User: The target is a NACHT domain-containing protein from Sorangium cellulosum: MAADLIDFGIERSRHEHFFGREDVLAAIERYLDGAGASGRWVLVTGGPGMGKSAILSRWLEVQEERGHRAPHHFLRRDVMDWDRPEVVARSLAAQIEALYPAQKDPAARPESRLIELLARVSKHELVPRGERLVLVVDGLDEARSEGAGQNPLPSFLPYALPPRVHALCASRPQYPHLG

The starting minibinder is: SFFFFLISAIDFEEDKDGGERKASAEIVVFKKEDDDDDDDDDEEEEMEEELREAKKFVKKFAKYAKEQQEKKKQ

The two are predicted to dock like this:
């Protein structure tokens, strides 16, 4: 049962007519391609209205046109529990398990499910095939996290990503003098 | 009002020789697409501050991850 899957179709469809900024998409792809032995964090940082969600949605569309579906989660404070770290983790894990069903572990504990899954997928699927897995998270600054302004790293992902596992995240920067 | 956004790449690498683990960042800056030439002194100062704070955010991200990695060893 894929009970943890969330359909982000509405969120993505808001940007279905977004075009342009091929320079931004190329920069994202260049950074993803330039990753070393470990996975890489790629951040899209800027204020509201700058087109961060549109850039992520367009990046996802380009990947899907090439036959690749990247796991993704769009955070929205006012829609269900989508801004809770455990919900984000379950959502991403379910999408990854759908892509790599052989790596599903029915005995996985909820608190370590995503982290351990990423390690297994990296070792048994990605590295041997020379492939990558990119996790896309929009609205990183909107996640419910204790001390969010002091800790920008999301609690639901390991800081040291396994080989060939990358995170593409959008976030607003913190502006102390503006609030 | 925001004038820029950044695309940043952040790496966390382990040193196999038992040296300290390292975090590094690369940054590229993109201006707001529909930029007009109607800038005044207050707007220029706000733009410079915005860029400075965005770069601080990216550096804080990398620094925090390095600190969490070091706490793991305790």
């Amino acid at each position: 049962m894929a009970a943890d899957l969330i359909d982000f179709g509405i969120e993505r469809s808001r940007h279905e007519h977004f075009f342009g900024r091929e320079d931004v998409l190329a920069a994202i792809e260049r950074y993803l391609d330039g990753a070393g032995a470990s996975g890489r964090w790629v951040l899209v940082t800027g204020g509201p209205g700058m087109g961060k969600s549109a850039i992520l949605s367009r990046w996802l569309e380009v990947q899907e046109e090439r036959g690749h579906r990247a796991p993704h989660h769009f955070l929205r404070r006012d829609v269900m529990d989508w801004d809770r770290p455990e919900v984000v983790a379950r959502s991403l894990a379910a999408q990854i398990e759908a892509l790599y069903p052989a790596q599903k572990d029915p005995a996985a504990r909820p608190e370590s499910r995503l982290i351990e899954l990423l390690a297994r997928v990296s070792k048994h699927e990605l590295v041997p095939r020379g492939e990558r897995l990119v996790l896309v998270v929009d609205g990183l600054d909107e996640a419910r996290s204790e001390g969010a302004g002091q800790n920008p790293l999301p609690s639901f992902l390991p800081y040291a990503l396994p080989p060939r596992v990358h995170a593409l995240c959008a976030s607003r920067p913190q502006y102390p003098h503006l609030g | 009002s925001f004038f820029f956004f950044l695309i940043s790449a952040i790496d966390f690498e382990e040193d196999k020789d038992g040296g300290e683990r390292k975090a590094s960042a690369e940054i590229v800056v993109f201006k707001k697409e529909d930029d007009d030439d109607d800038d005044d002194d207050d707007e220029e100062e706000e733009m410079e501050e915005e860029l400075r704070e965005a770069k601080k955010f990216v550096k804080k991200f990398a620094k925090y991850a390095k600190e969490q990695q070091e706490k793991k060893k305790q």

Where do they meet?

Reply: The complexes described here are modeled, and every binding outcome is a prediction drawn from them, not a measurement. The binder's first strand pairs with a target strand, forming backbone hydrogen bonds to its W41, L43 and T45. The second strand lies against the target helix bearing V24 and Y31. The binder's helix rests F57 against target P173, and F61 against target W41, L43 and L153. This design is our template until a better one replaces it.

User: What does F5R/F61L do?

Reply: It is expected to hurt badly. The binder gives up one aromatic ring against target V44 and M50 and another against W41 and L43. No reliable pose emerges, so there are no new contacts to interpret.

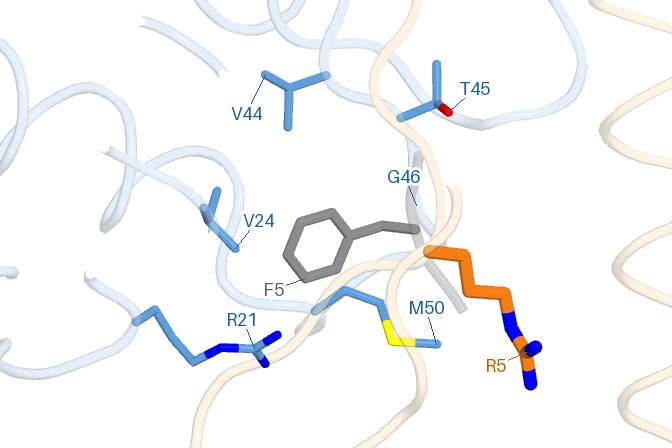
F5R, with the old side chain gray, the new one orange, and target residues including V44 and M50 blue. In every panel, a dashed line is a polar contact in that particular model; the discussion ignores those that don't recur across predictions.

User: And A54V/F61Y, in the helix?

Reply: This is expected to be a weaker binder. Position 54 only grazes the target either way. Y61 hydrogen-bonds to the backbone of target Y159 but leaves W41 and L43, suggesting that the hydroxyl suits that hydrophobic patch poorly.

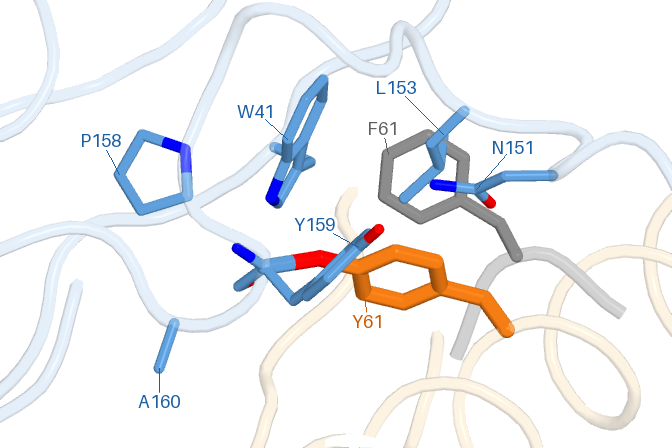
F61Y near target W41, L153 and Y159, with the old binder overlaid on the new pose.

User: What about S8A/I10V/Y64D?

Reply: These substitutions are expected to help, and they enter the template. Positions 8 and 10 keep their strand pairing, although V10 loses packing against target L43, and D64 retains only P152. Binder F4 gains a backbone hydrogen bond with target G47, so longer pairing may outweigh the lost packing.

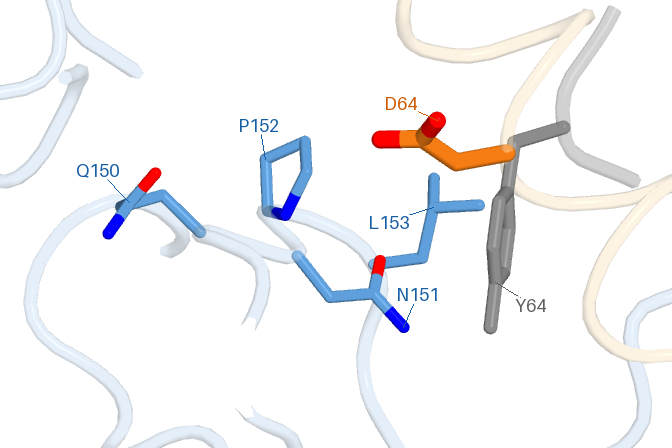
Y64D beside target N151, P152 and L153.

User: How does F30L/K60N fare?

Reply: It is expected to be a stronger binder and becomes the template. On the second strand, L30 still covers target D23 and V24, gives up A27, and bonds through its backbone to R21. Helix position 60 lets go of target P152. Binder I27 also gains a backbone hydrogen bond to target Y31, so the second strand may sit better.

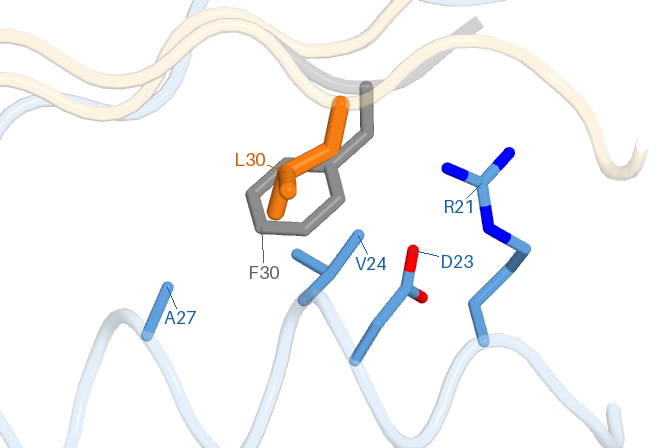
F30L among target R21, D23, V24 and A27.

User: What happens with F4Y/D64H?

Reply: The pair is expected to hurt. H64 reaches target N151 and P152 more fully than aspartate does, but Y4 loses the backbone bond with target G47. Fraying at that end of the strand may be the greater cost.

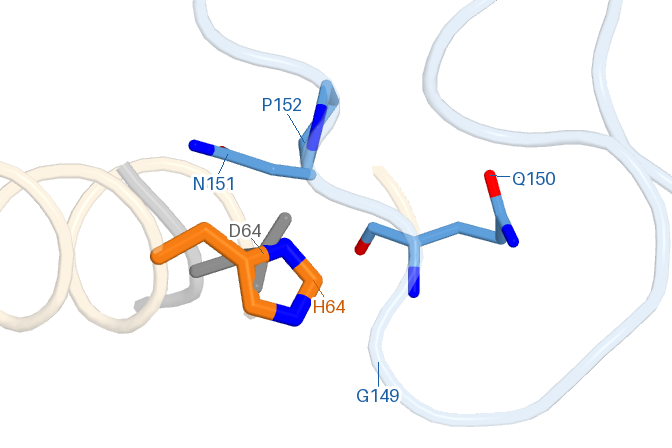
D64H beside target N151 and P152.

User: And F3M/L30A?

Reply: This design is expected to be a much weaker binder. M3 finds target F18, where F3 has no steady partner. However, A30 only brushes target V24 and loses D23 and R21. A methyl group is probably too short to support the second strand there.

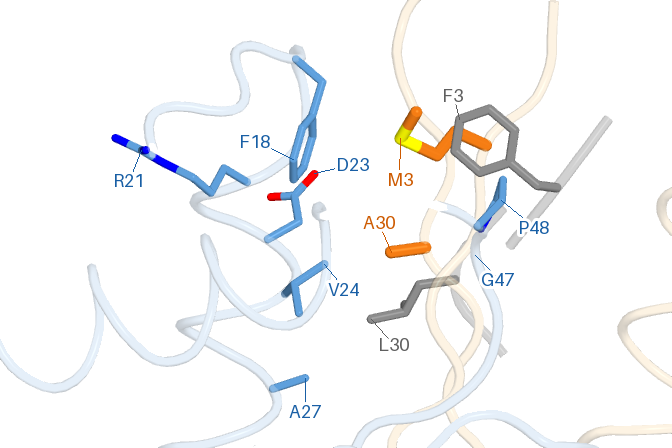
L30A and F3M with target F18, R21, D23 and V24.

User: What does A8F/K66W do?

Reply: It is expected to hurt. F8 adds packing against target L43 and T45, while W66 meets Y159 as lysine does. Binder F4 loses its bond with target G47, though S1 picks one up, and binder I7 leaves target V24. The added bulk may disturb the first strand's seating.

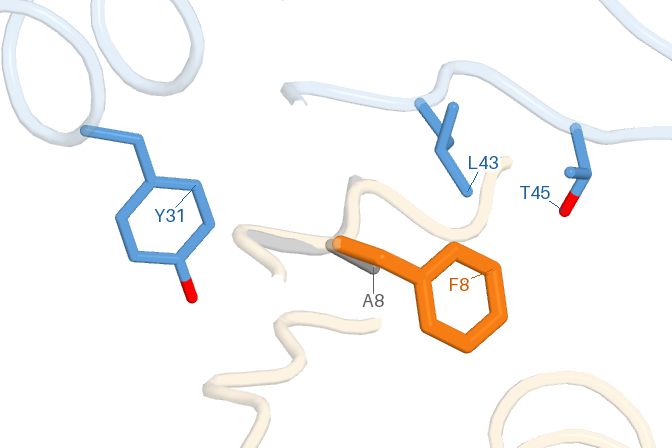
A8F near target Y31, L43 and T45.

User: How about F5Y/L30D?

Reply: A weaker binder is expected. Y5 keeps the phenylalanine's contacts in the pocket formed by target V24, P48, K52 and I55. D30 forms a salt bridge with target R21 but abandons D23 and V24. That suggests charge is a poor replacement for hydrophobic packing here, though the hydroxyl on Y5 may also contribute.

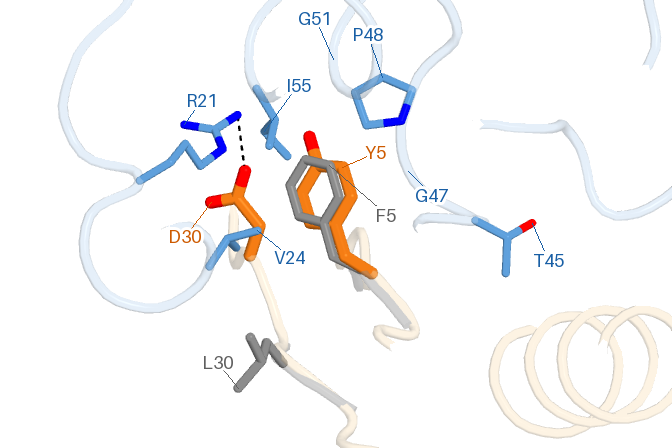
F5Y and L30D with target R21, V24, P48 and I55.

User: And I7W/E53L?

Reply: These are expected to hurt greatly. L53 settles against target P173 and Q174, which glutamate only skims. W7 keeps target Y31 but trades V24 and V44 for V42. The pose shifts and pairing with target G47 breaks, as though tryptophan were too large for the space between the target's helix and strand.

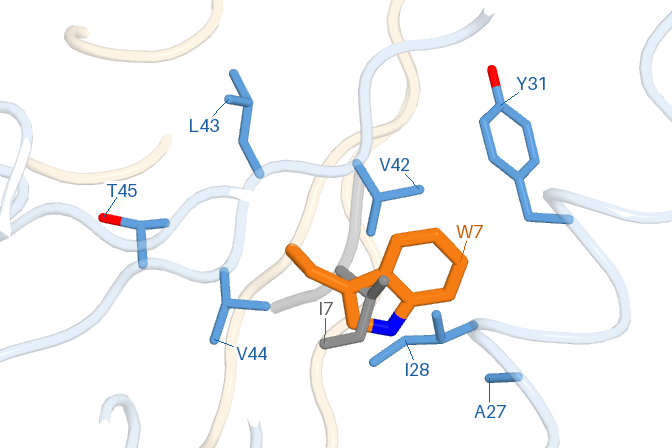
I7W among target Y31, V42 and V44.

User: What comes of F5N/D11E?

Reply: The design is expected to be a far weaker binder. E11 preserves the salt bridge with target R40. N5 hydrogen-bonds to target R21 and the T45 backbone, but loses the ring's packing against V24, P48 and I55. Polar bonds apparently cannot make up for vacating that pocket.

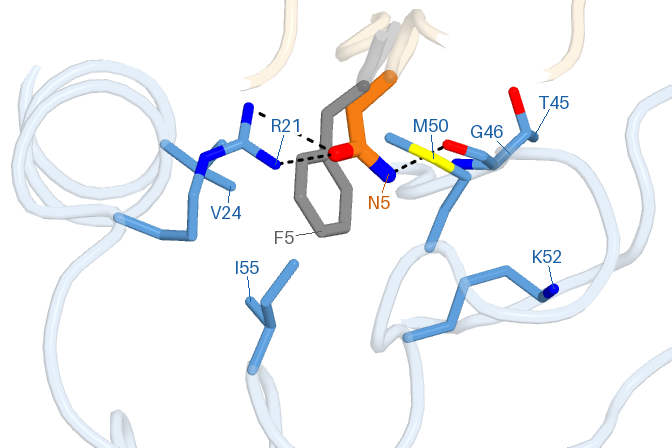
F5N near target R21, V24, T45 and I55.

User: What about F4L/A8S/V28I?

Reply: This combination is expected to hurt severely. S8 stays paired with target L43, but L4 loses the bond with G47, and binder residue 28 moves from target Y31 to V24. The whole pose shifts, making blame hard to assign.

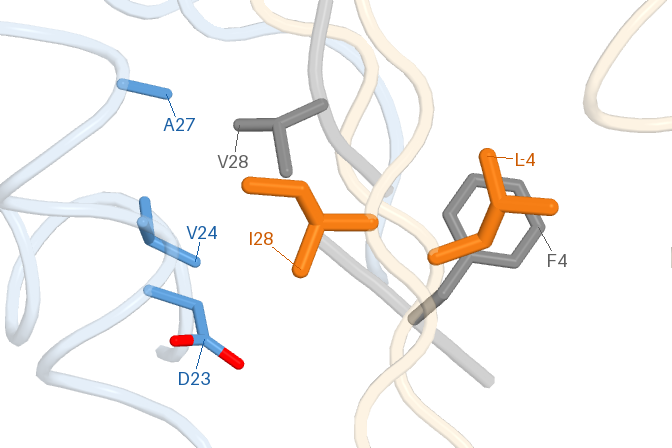
V28I and F4L with target D23, V24 and A27, the old binder overlaid on the new pose.

User: And K32Y/Q69I?

Reply: Together they are expected to help, and both join the template. Where lysine hardly reaches target R21, Y32 lies against R21 and D23 and hydrogen-bonds to D23. In the helix, I69 gives up a bond to the backbone of target L157 and packs against Y159 and A160. Either may improve the fit at its edge of the interface.

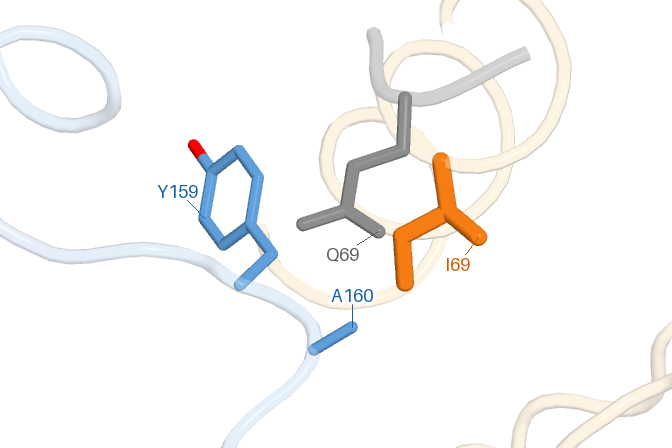
Q69I beside target Y159 and A160, with the old binder overlaid on the new pose.

User: How does E26Y/A65G do?

Reply: It is expected to be a stronger binder, so it becomes the template. Y26 contacts target Y31 as glutamate does, now with an aromatic face. G65 largely withdraws from target Y159, while binder F12 and D64 gain contact with it. Removing the methyl may make room for them.

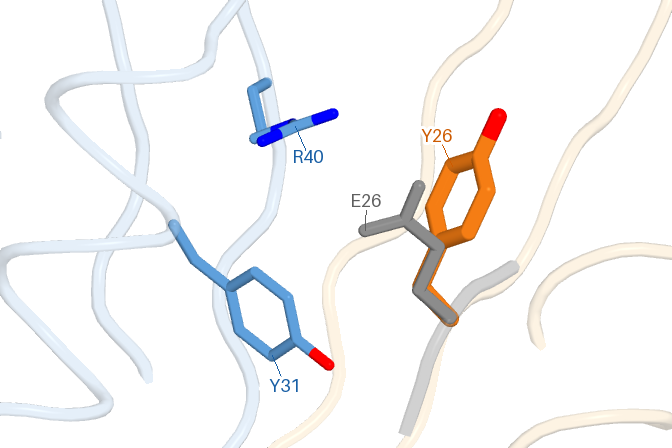
E26Y beside target Y31 and R40.

User: What does L6T/F61I do?

Reply: It is expected to hurt a great deal. T6 keeps its backbone bond with target T45 but loses the packing. I61 retains target L43 and Y159 but loses W41 and L153, and the pose shifts. The smaller, branched side chain probably cannot span this patch.

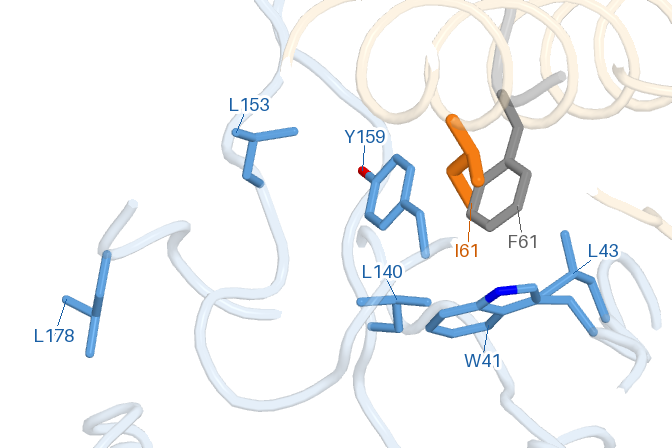
F61I among target W41, L43, L153 and Y159.

User: And A25I/I27E/V28T, on the second strand?

Reply: Binding is expected to stay about the same. Position 25 has no steady target contact, and position 27 bonds to target Y31 through its backbone, which may explain their tolerance. T28 adds hydrogen bonds to target R30 and Y31 without evident net gain. The template stays.

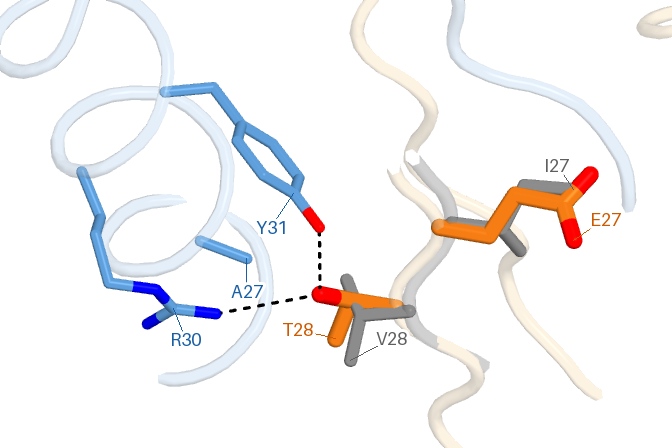
V28T and I27E near target A27, R30 and Y31.

User: What about V28T/A54S?

Reply: It is expected neither to help nor to hurt, leaving the template unchanged. T28 keeps valine's packing against target Y31 and adds hydrogen bonds, while S54 loosens contact with target P173. The new bonds may merely replace bonds to water.

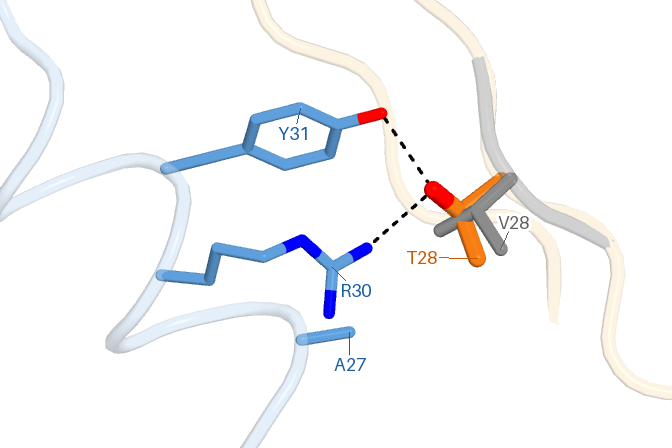
V28T beside target R30 and Y31.

User: And D11Y/G65F?

Reply: This is expected to be a weaker binder. Y11 touches target R40 but cannot form the salt bridge. F65 covers target W41, Y159 and A160, while binder F12 loses W41 and Y159. The new ring seems to displace an existing one.

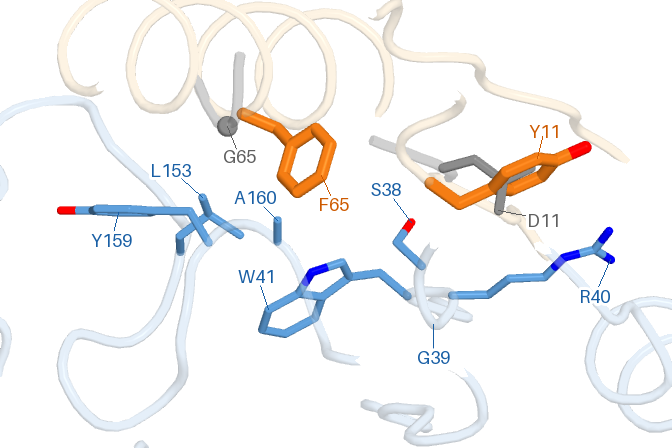
G65F and D11Y with target R40, W41, Y159 and A160.

User: Which design is best overall?

Reply: The one carrying S8A/I10V/E26Y/F30L/K32Y/K60N/Y64D/A65G/Q69I is expected to be a far stronger binder than the start, and its interface is confidently predicted: SFFFFLIAAVDFEEDKDGGERKASAYIVVLKYEDDDDDDDDDEEEEMEEELREAKKFVKNFAKDGKEQIEKKKQ

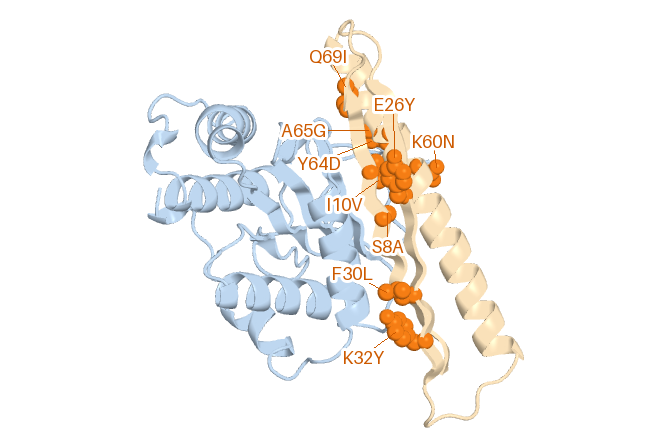
The final complex, with the target pale blue, the binder pale orange, and side chains that differ from the start as orange spheres.

User: What does this target want from a binder?

Reply: The substitutions come in groups, so preferences at single positions are inferences. The predictions favor a first strand whose positions 4, 6, 8 and 10 pair with target G47, T45, L43 and W41. Along it, they favor phenylalanine at 5 for the pocket by target I55, isoleucine at 7, alanine at 8, and aspartate at 11 facing target R40.

On the second strand, they favor tyrosine at 26 against target Y31, leucine at 30 against V24, and tyrosine at 32 beside D23. Binder positions 25, 27 and 28 tolerate some change. In the helix, they favor phenylalanine at 61 across target W41 and L153, with glycine at 65 and isoleucine at 69 around target Y159.

They disfavor designs with polar groups at binder positions 5 or 61, an aliphatic residue at 61, alanine or aspartate at 30, or large rings at 7, 8 or 65. Extra contacts are seldom predicted to pay when they cost existing strand pairing or hydrophobic packing.